A tyrosine on a helix of this Chitinophagaceae cyclic nucleotide-binding protein is the landmark of the site, lying in a largely hydrophobic stretch with polar residues along its edges. The target sequence is: MEQALFRHFNQFISLSTEEFSTLIPYFHIRKLKKKTIFIREGAYANSIAFLITGSMRAYHISEGGIEQVTQLALENHWVSDLYAFLKGTPTTLTIETIEDTEFLEFYSHDMDRLYETMPKIERYFRILFQNAYVHTQQRLNAALSIPAATRYSQLIHTHPEIARRIPLHHIASYLGITPESLSRIRKKIMQ

The starting design is a 65-residue helical minibinder: VSEEELEDMLGREFDGDLADHLHALEKLLRMLHELARQGNPERAARILRRLAQRLQAAFARWMRR

Structure prediction before any mutation:
Amino acid sequence: MEQALFRHFNQFISLSTEEFSTLIPYFHIRKLKKKTIFIREGAYANSIAFLITGSMRAYHISEGGIEQVTQLALENHWVSDLYAFLKGTPTTLTIETIEDTEFLEFYSHDMDRLYETMPKIERYFRILFQNAYVHTQQRLNAALSIPAATRYSQLIHTHPEIARRIPLHHIASYLGITPESLSRIRKKIMQ
Amino acid sequence: VSEEELEDMLGREFDGDLADHLHALEKLLRMLHELARQGNPERAARILRRLAQRLQAAFARWMRR
């Protein structure tokens, strides 16, 4: 289980097995059944999850009671309200499992101690946060300039498991289109 | 959220850290999706393109620090 996190860290920093062993106590295994809330809107987002198996969505309730998916996370991805996690403020997001999910949980109150224990891990988190910014910027720019069919094709090309595993209406919400529009797009792409 | 409210909020986040900038960007994306869902994508695109350009410039300045 921790092997996936070790491999993930080593994509961005050089971390020995001995160094990683000092970090293991900070990461706690959890299991949640499908459709279970991990972090509820209005609560403090005191942790961040690294997914080992399963999937989660982060969503905001818009005017009119519509769920707007801001994040879709599958294996080997982090999910949380990153702003609330870092600032210690209540979240405006709800984070919920889509499938039965097993993940590693890291608590915000341990962050300063983690950085003191392993200063190079601070570089990892800086890279993680910068990549989150770049990814969100790319999503915004694509939504402003690229047709929805192309955005869906790019998403599924990079993550083909999303089409198989994630309900259509969550994918549509993540892309900022209606489920009906996505249904038509999928039909065209598949014949 | 109105364009004026977003501009006021972004003014504060321009002086913030990476988390503040990410938060502002996520708000812009949510606003784009909401306005597009309401069937006003052309208005949404004009407003949010301008704000996204301003935020991108602020992020570039932050990255140079």

All structures and effects on binding here are computed predictions, not laboratory measurements.

The binder's second helix lays L18, L22, L25, L29 and L32 along the target from F129 to L144, while its third helix reaches target Q130, Y133, Q137 and L144. Each mutant edits the parent sequence, meaning the best binder so far, and only improvements are carried forward.

If A19W, H33Y and E34Y are made, binding is predicted to suffer. In the parent, A19 rests on target L86, H33 meets target G176, and E34 hydrogen-bonds to target Q68. The mutant cannot be placed reliably, so crowding by three larger rings is only a guess.

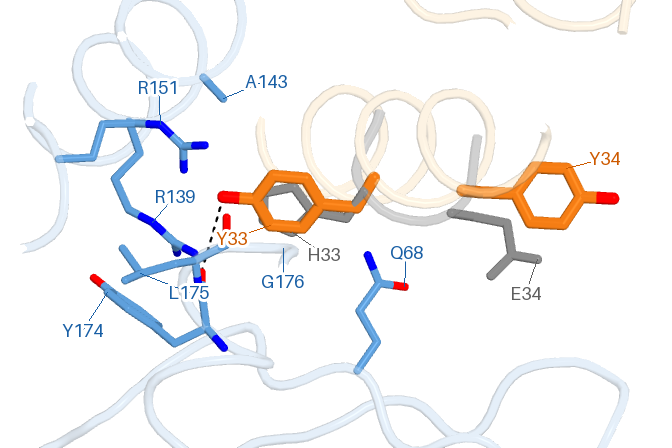
H33Y and E34Y near target Q68 and G176, with old side chains gray, new ones orange and target residues blue. Each close-up shows one of several predicted models, with close polar atoms joined by dashes; the description keeps to bonds found in a majority of the models.

What H21F produces is essentially unaltered predicted binding. Histidine and phenylalanine both lie against target Y133, and the less polar ring brings no evident advantage alone.

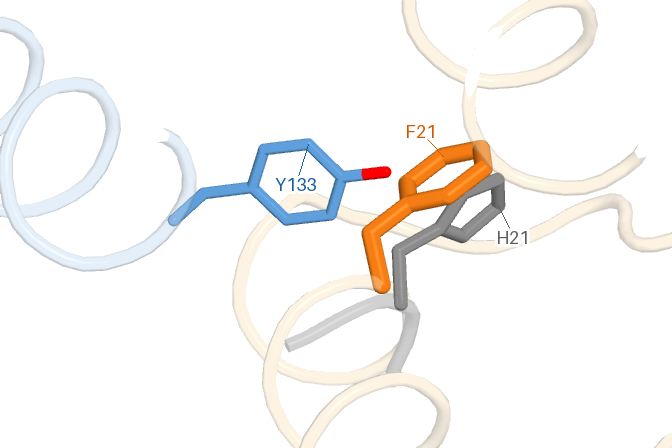
H21F beside target Y133.

The E26Q, L29I mutant is expected to bind more avidly than the parent sequence. Isoleucine keeps leucine's contacts with target R139 and L140, and position 26 only grazes target T136 either way. Shedding a charge or reshaping the hydrophobic side chain may help, but the contacts do not explain the gain. Both edits stay.

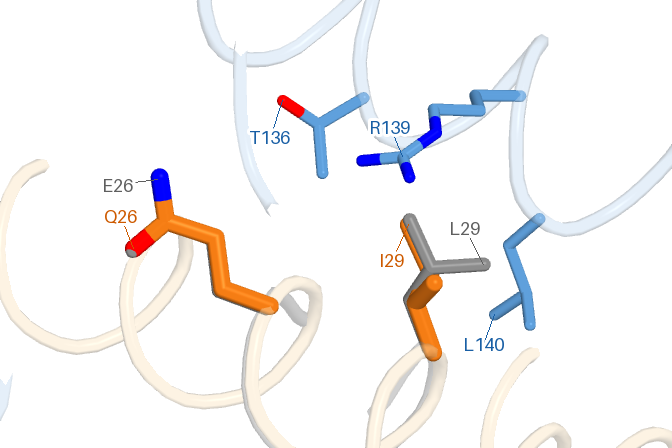
E26Q and L29I with target T136, R139 and L140.

Relative to the parent sequence, L25F with R49A seems to disfavor the modeled complex. At 25, the ring keeps target Y133 and Q137 but trades T136 for L140. On the third helix, alanine gives up R49's hydrogen bond to the backbone of target L144. Either the added bulk or the missing bond could be responsible.

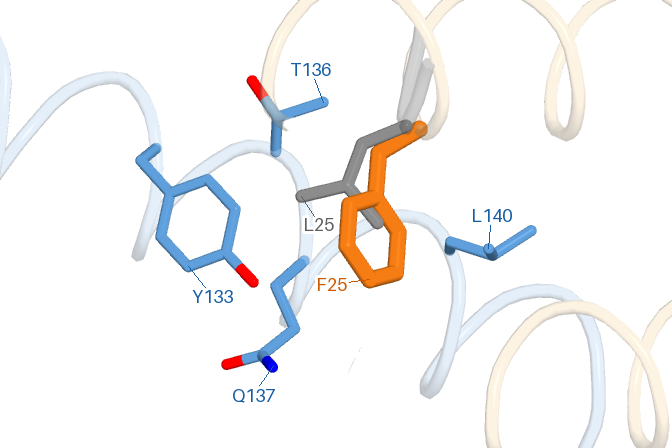
L25F among target Y133, T136, Q137 and L140.

When L32I is modeled, the complex is about as stable as before. The side chain holds on to target L144 and shifts from A143 to L140, apparently an even exchange of hydrophobic contacts.

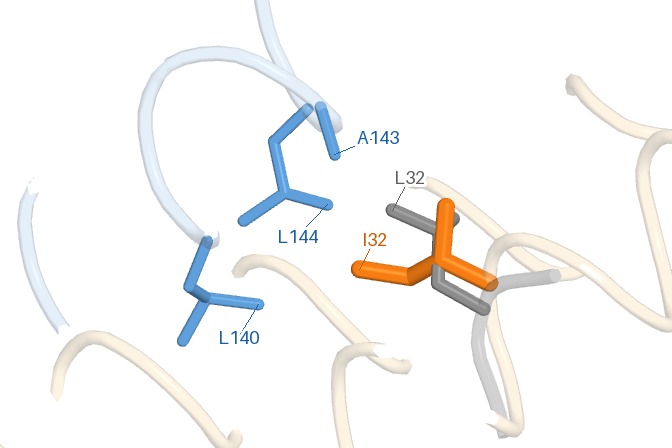
L32I with target L140, A143 and L144.

The D20N, R30Y mutant is classed as reducing predicted affinity. Binder D20's salt bridge to target K87 becomes a hydrogen bond, while tyrosine at 30 keeps target H60 and adds Q68. Lost charge pairing is a plausible cost, though the tyrosine may share the blame.

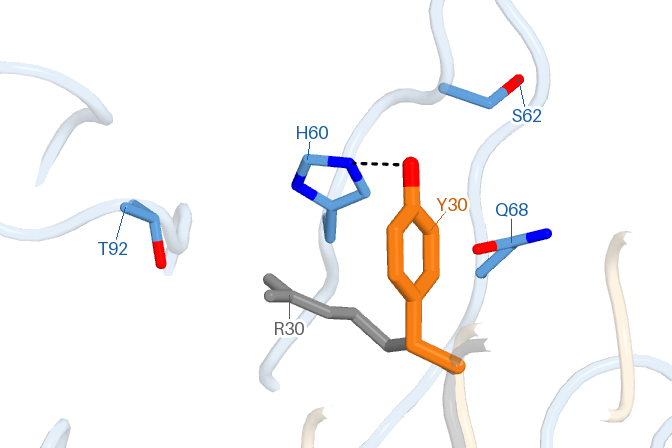
R30Y near target H60, S62 and Q68.

With H33F in place, binding is expected to improve. Histidine leans only on target G176, whereas phenylalanine also reaches A143 and L175. This single edit suggests that the patch prefers a larger, nonpolar ring, and F33 joins the parent sequence.

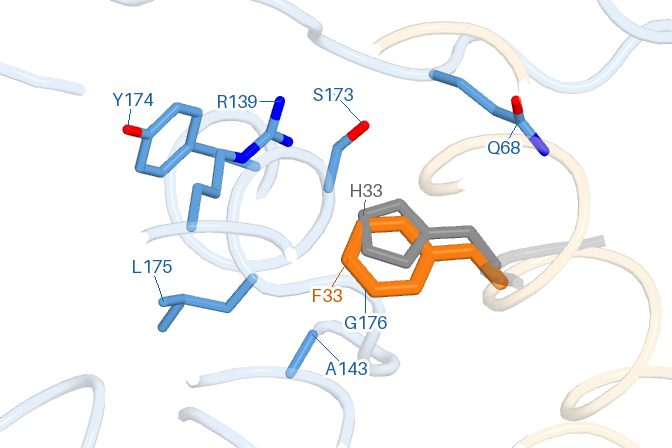
H33F with target A143, L175 and G176.

Together, L25A, R30D and A36K produce tighter predicted binding. Alanine at 25 keeps target T136 and lets go of Y133 and Q137. D30 adds a hydrogen bond to target H60, where arginine had only made contact. Position 36, previously without a stable partner, now puts a positive charge near target R151, hardly an obvious benefit. Elsewhere, binder Q26 settles against target T70 and hydrogen-bonds to R139, and binder F33 gains target Q68. Perhaps the smaller side chains let the helix seat differently, but no edit can be credited alone. All three are kept.

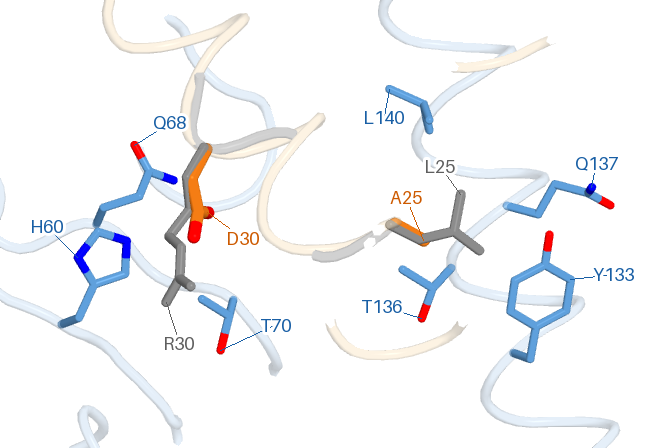
R30D and L25A with target H60, T70, Y133 and T136.

The L22I, I29V, A52V mutant is predicted to bind less avidly than the parent sequence. Position 22 loses target L82, A132 and T136, keeping Y133 and gaining F129. The shorter valine at 29 retains target L140 but loses R139, and binder Q26 parts from target T70 and R139. Position 52 touches target L140 either way. Thinner packing along the second helix seems the likeliest cause.

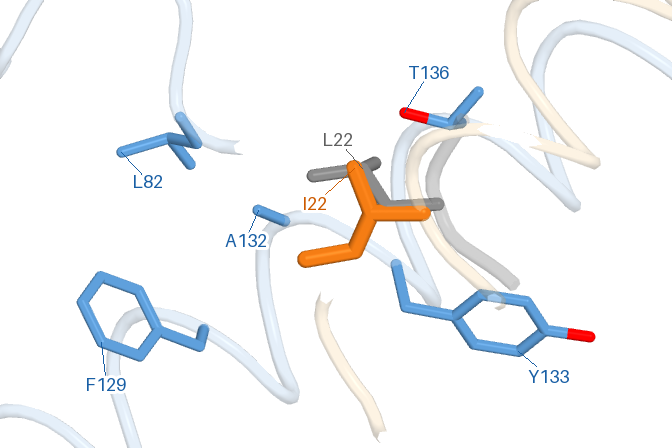
L22I among target L82, F129, A132, Y133 and T136.

Against the parent sequence, D30R appears to leave modeled complex formation much the same. Arginine lies on target H60 and Q68 without aspartate's hydrogen bond, and binder Q26 again loses target T70 and R139. Binder E34, however, no longer sits near the like charge of target E63, which may compensate. D30 stays.

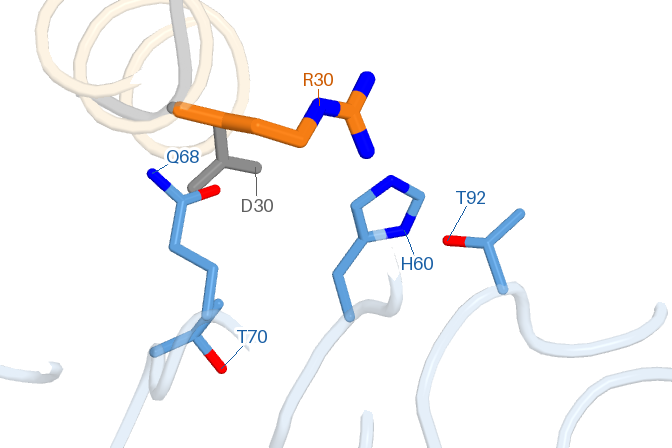
D30R near target H60, Q68 and T70.

When R49A and A52S are modeled, the complex is little affected. The bond from binder R49 to the target L144 backbone disappears, but serine at 52 keeps alanine's contact with target L140 and hydrogen-bonds to Q137 and N141. One polar attachment may be replacing another.

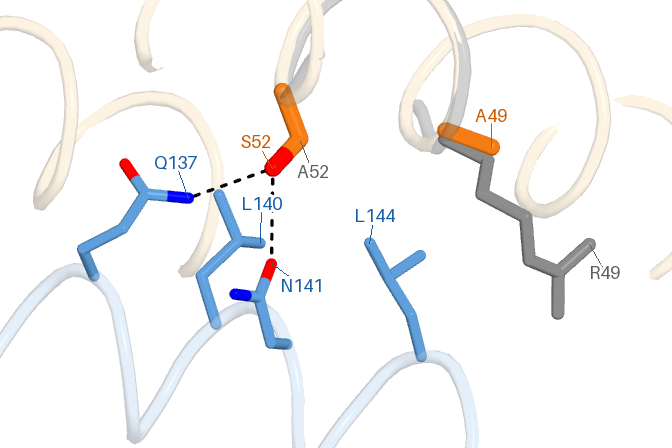
A52S and R49A with target Q137, L140, N141 and L144.

The H21F, F59Y mutant counts as enhancing predicted affinity. Both positions, one on each contacting helix, touch target Y133 before and after. That tyrosine now also meets binder A25 and hydrogen-bonds to binder Q56, while losing binder L22. Since H21F alone was neutral in an earlier parent, the gain probably comes from F59Y or from the pairing. Both are carried forward.

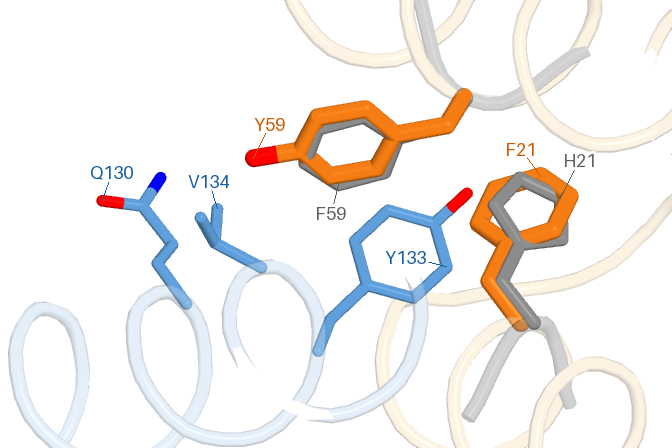
F59Y and H21F with target Q130, Y133 and V134.

If Q26E and F33H restore the starting residues, binding is expected to be compromised. Glutamate loses glutamine's hold on target T70 and R139 and sits near the like charge of target D81. Histidine keeps target G176 and hydrogen-bonds to Q68, but gives up A143 and L175. Some contacts with target Y133 and Q130 also vanish. Repulsion and poorer nonpolar packing would both fit the earlier results at these positions.

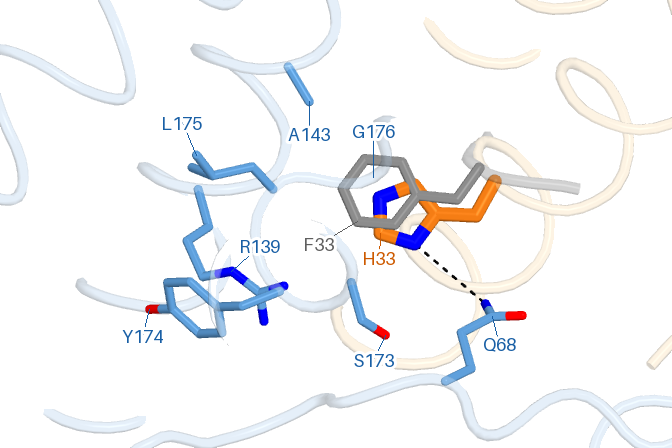
F33H with target Q68, A143, L175 and G176.

What L22I, R49A and R65Q produce is roughly unchanged computed binding. Position 22 keeps target A132 and exchanges L82 and T136 for Y133. Alanine at 49 scarcely reaches target L144, where arginine rested, and the binder's terminal residue 65 has no lasting contact in either form. Isoleucine at 22 is thus tolerable here, hinting that the valines contributed to the earlier loss.

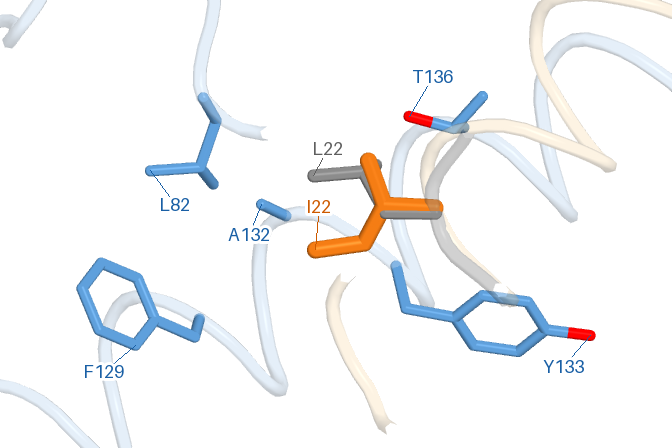
L22I beside target L82, A132, Y133 and T136.

The L28V, K36V mutant is predicted to bind far less avidly than the parent sequence. Valine at 28 still touches target L140, though with a shorter reach than leucine. In this parent, K36 hydrogen-bonds to the backbone of target A143 despite nearby R151, whereas valine finds no steady partner. Binder Q26 also loses its bond to target R139. Valine is a relatively poor helix former, so two in one helix may compound these losses, but their effects cannot be separated.

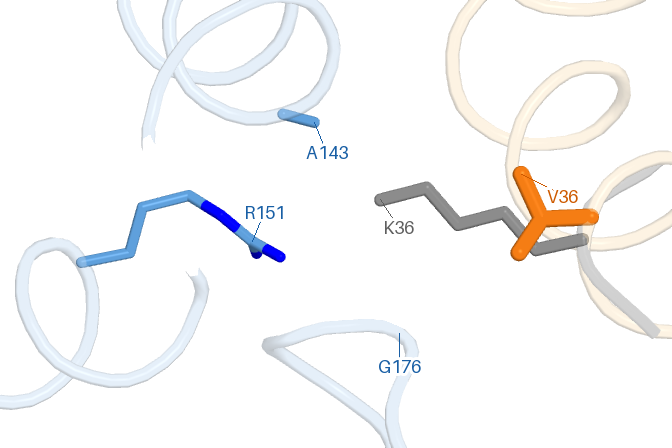
K36V near target A143, R151 and G176.

Relative to the parent sequence, A45I with Q56H seems to make little difference to the predicted complex. Position 45 goes from no stable contact to brushing target L144, which binder L48 now touches too. Histidine at 56 preserves the hydrogen bond to target Y133 and still lies against Q137, but no longer bonds to it. These small changes may cancel.

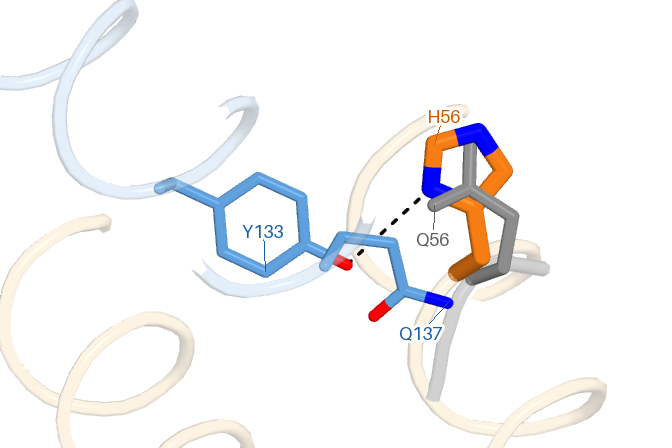
Q56H with target Y133 and Q137.

The best design carries H21F, L25A, E26Q, L29I, R30D, H33F, A36K and F59Y. It is predicted to bind far better than the start, with a confidently modeled interface: VSEEELEDMLGREFDGDLADFLHAAQKLIDMLFELKRQGNPERAARILRRLAQRLQAAYARWMRR

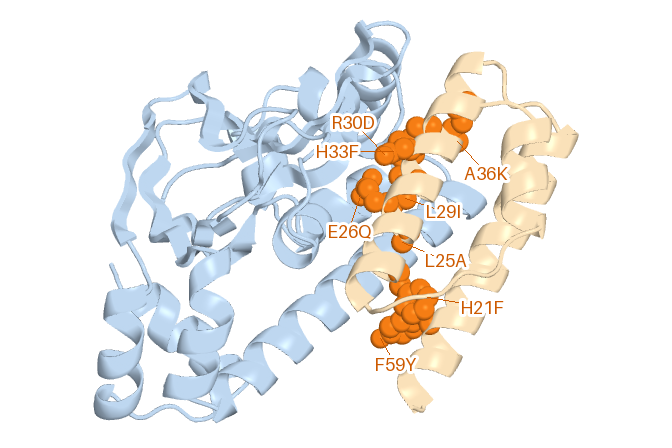
The whole final complex, with the target pale blue, the binder pale orange and side chains that differ from the start as orange spheres.

For this target, the predictions favor a hydrophobic helical face, with binder L18, L22, L28, I29 and L32 covering the stretch from target F129 to L144. Around target Y133 they favor aromatic rings at binder 21 and 59, a hydrogen-bonding residue at 56, and probably a small one at 25. The clearest single preference is phenylalanine over histidine at binder 33, against target A143, L175 and G176.

At the polar edges, the favored design pairs binder D17 and D20 with target K87, neutral binder Q26 with target T70 and R139, and binder K36 with the backbone of target A143. Binder position 30 accepts aspartate or arginine, 32 accepts isoleucine, and R49 appears dispensable in some combinations.

The warnings all come from combined edits, so they are less certain. In the binder, the predictions argue against large rings at 19, 33 and 34 together, bulk at 25, a negative charge at 26 near target D81, neutralizing D20 alongside a tyrosine at 30, and valines along the second helix, especially at both 28 and 36.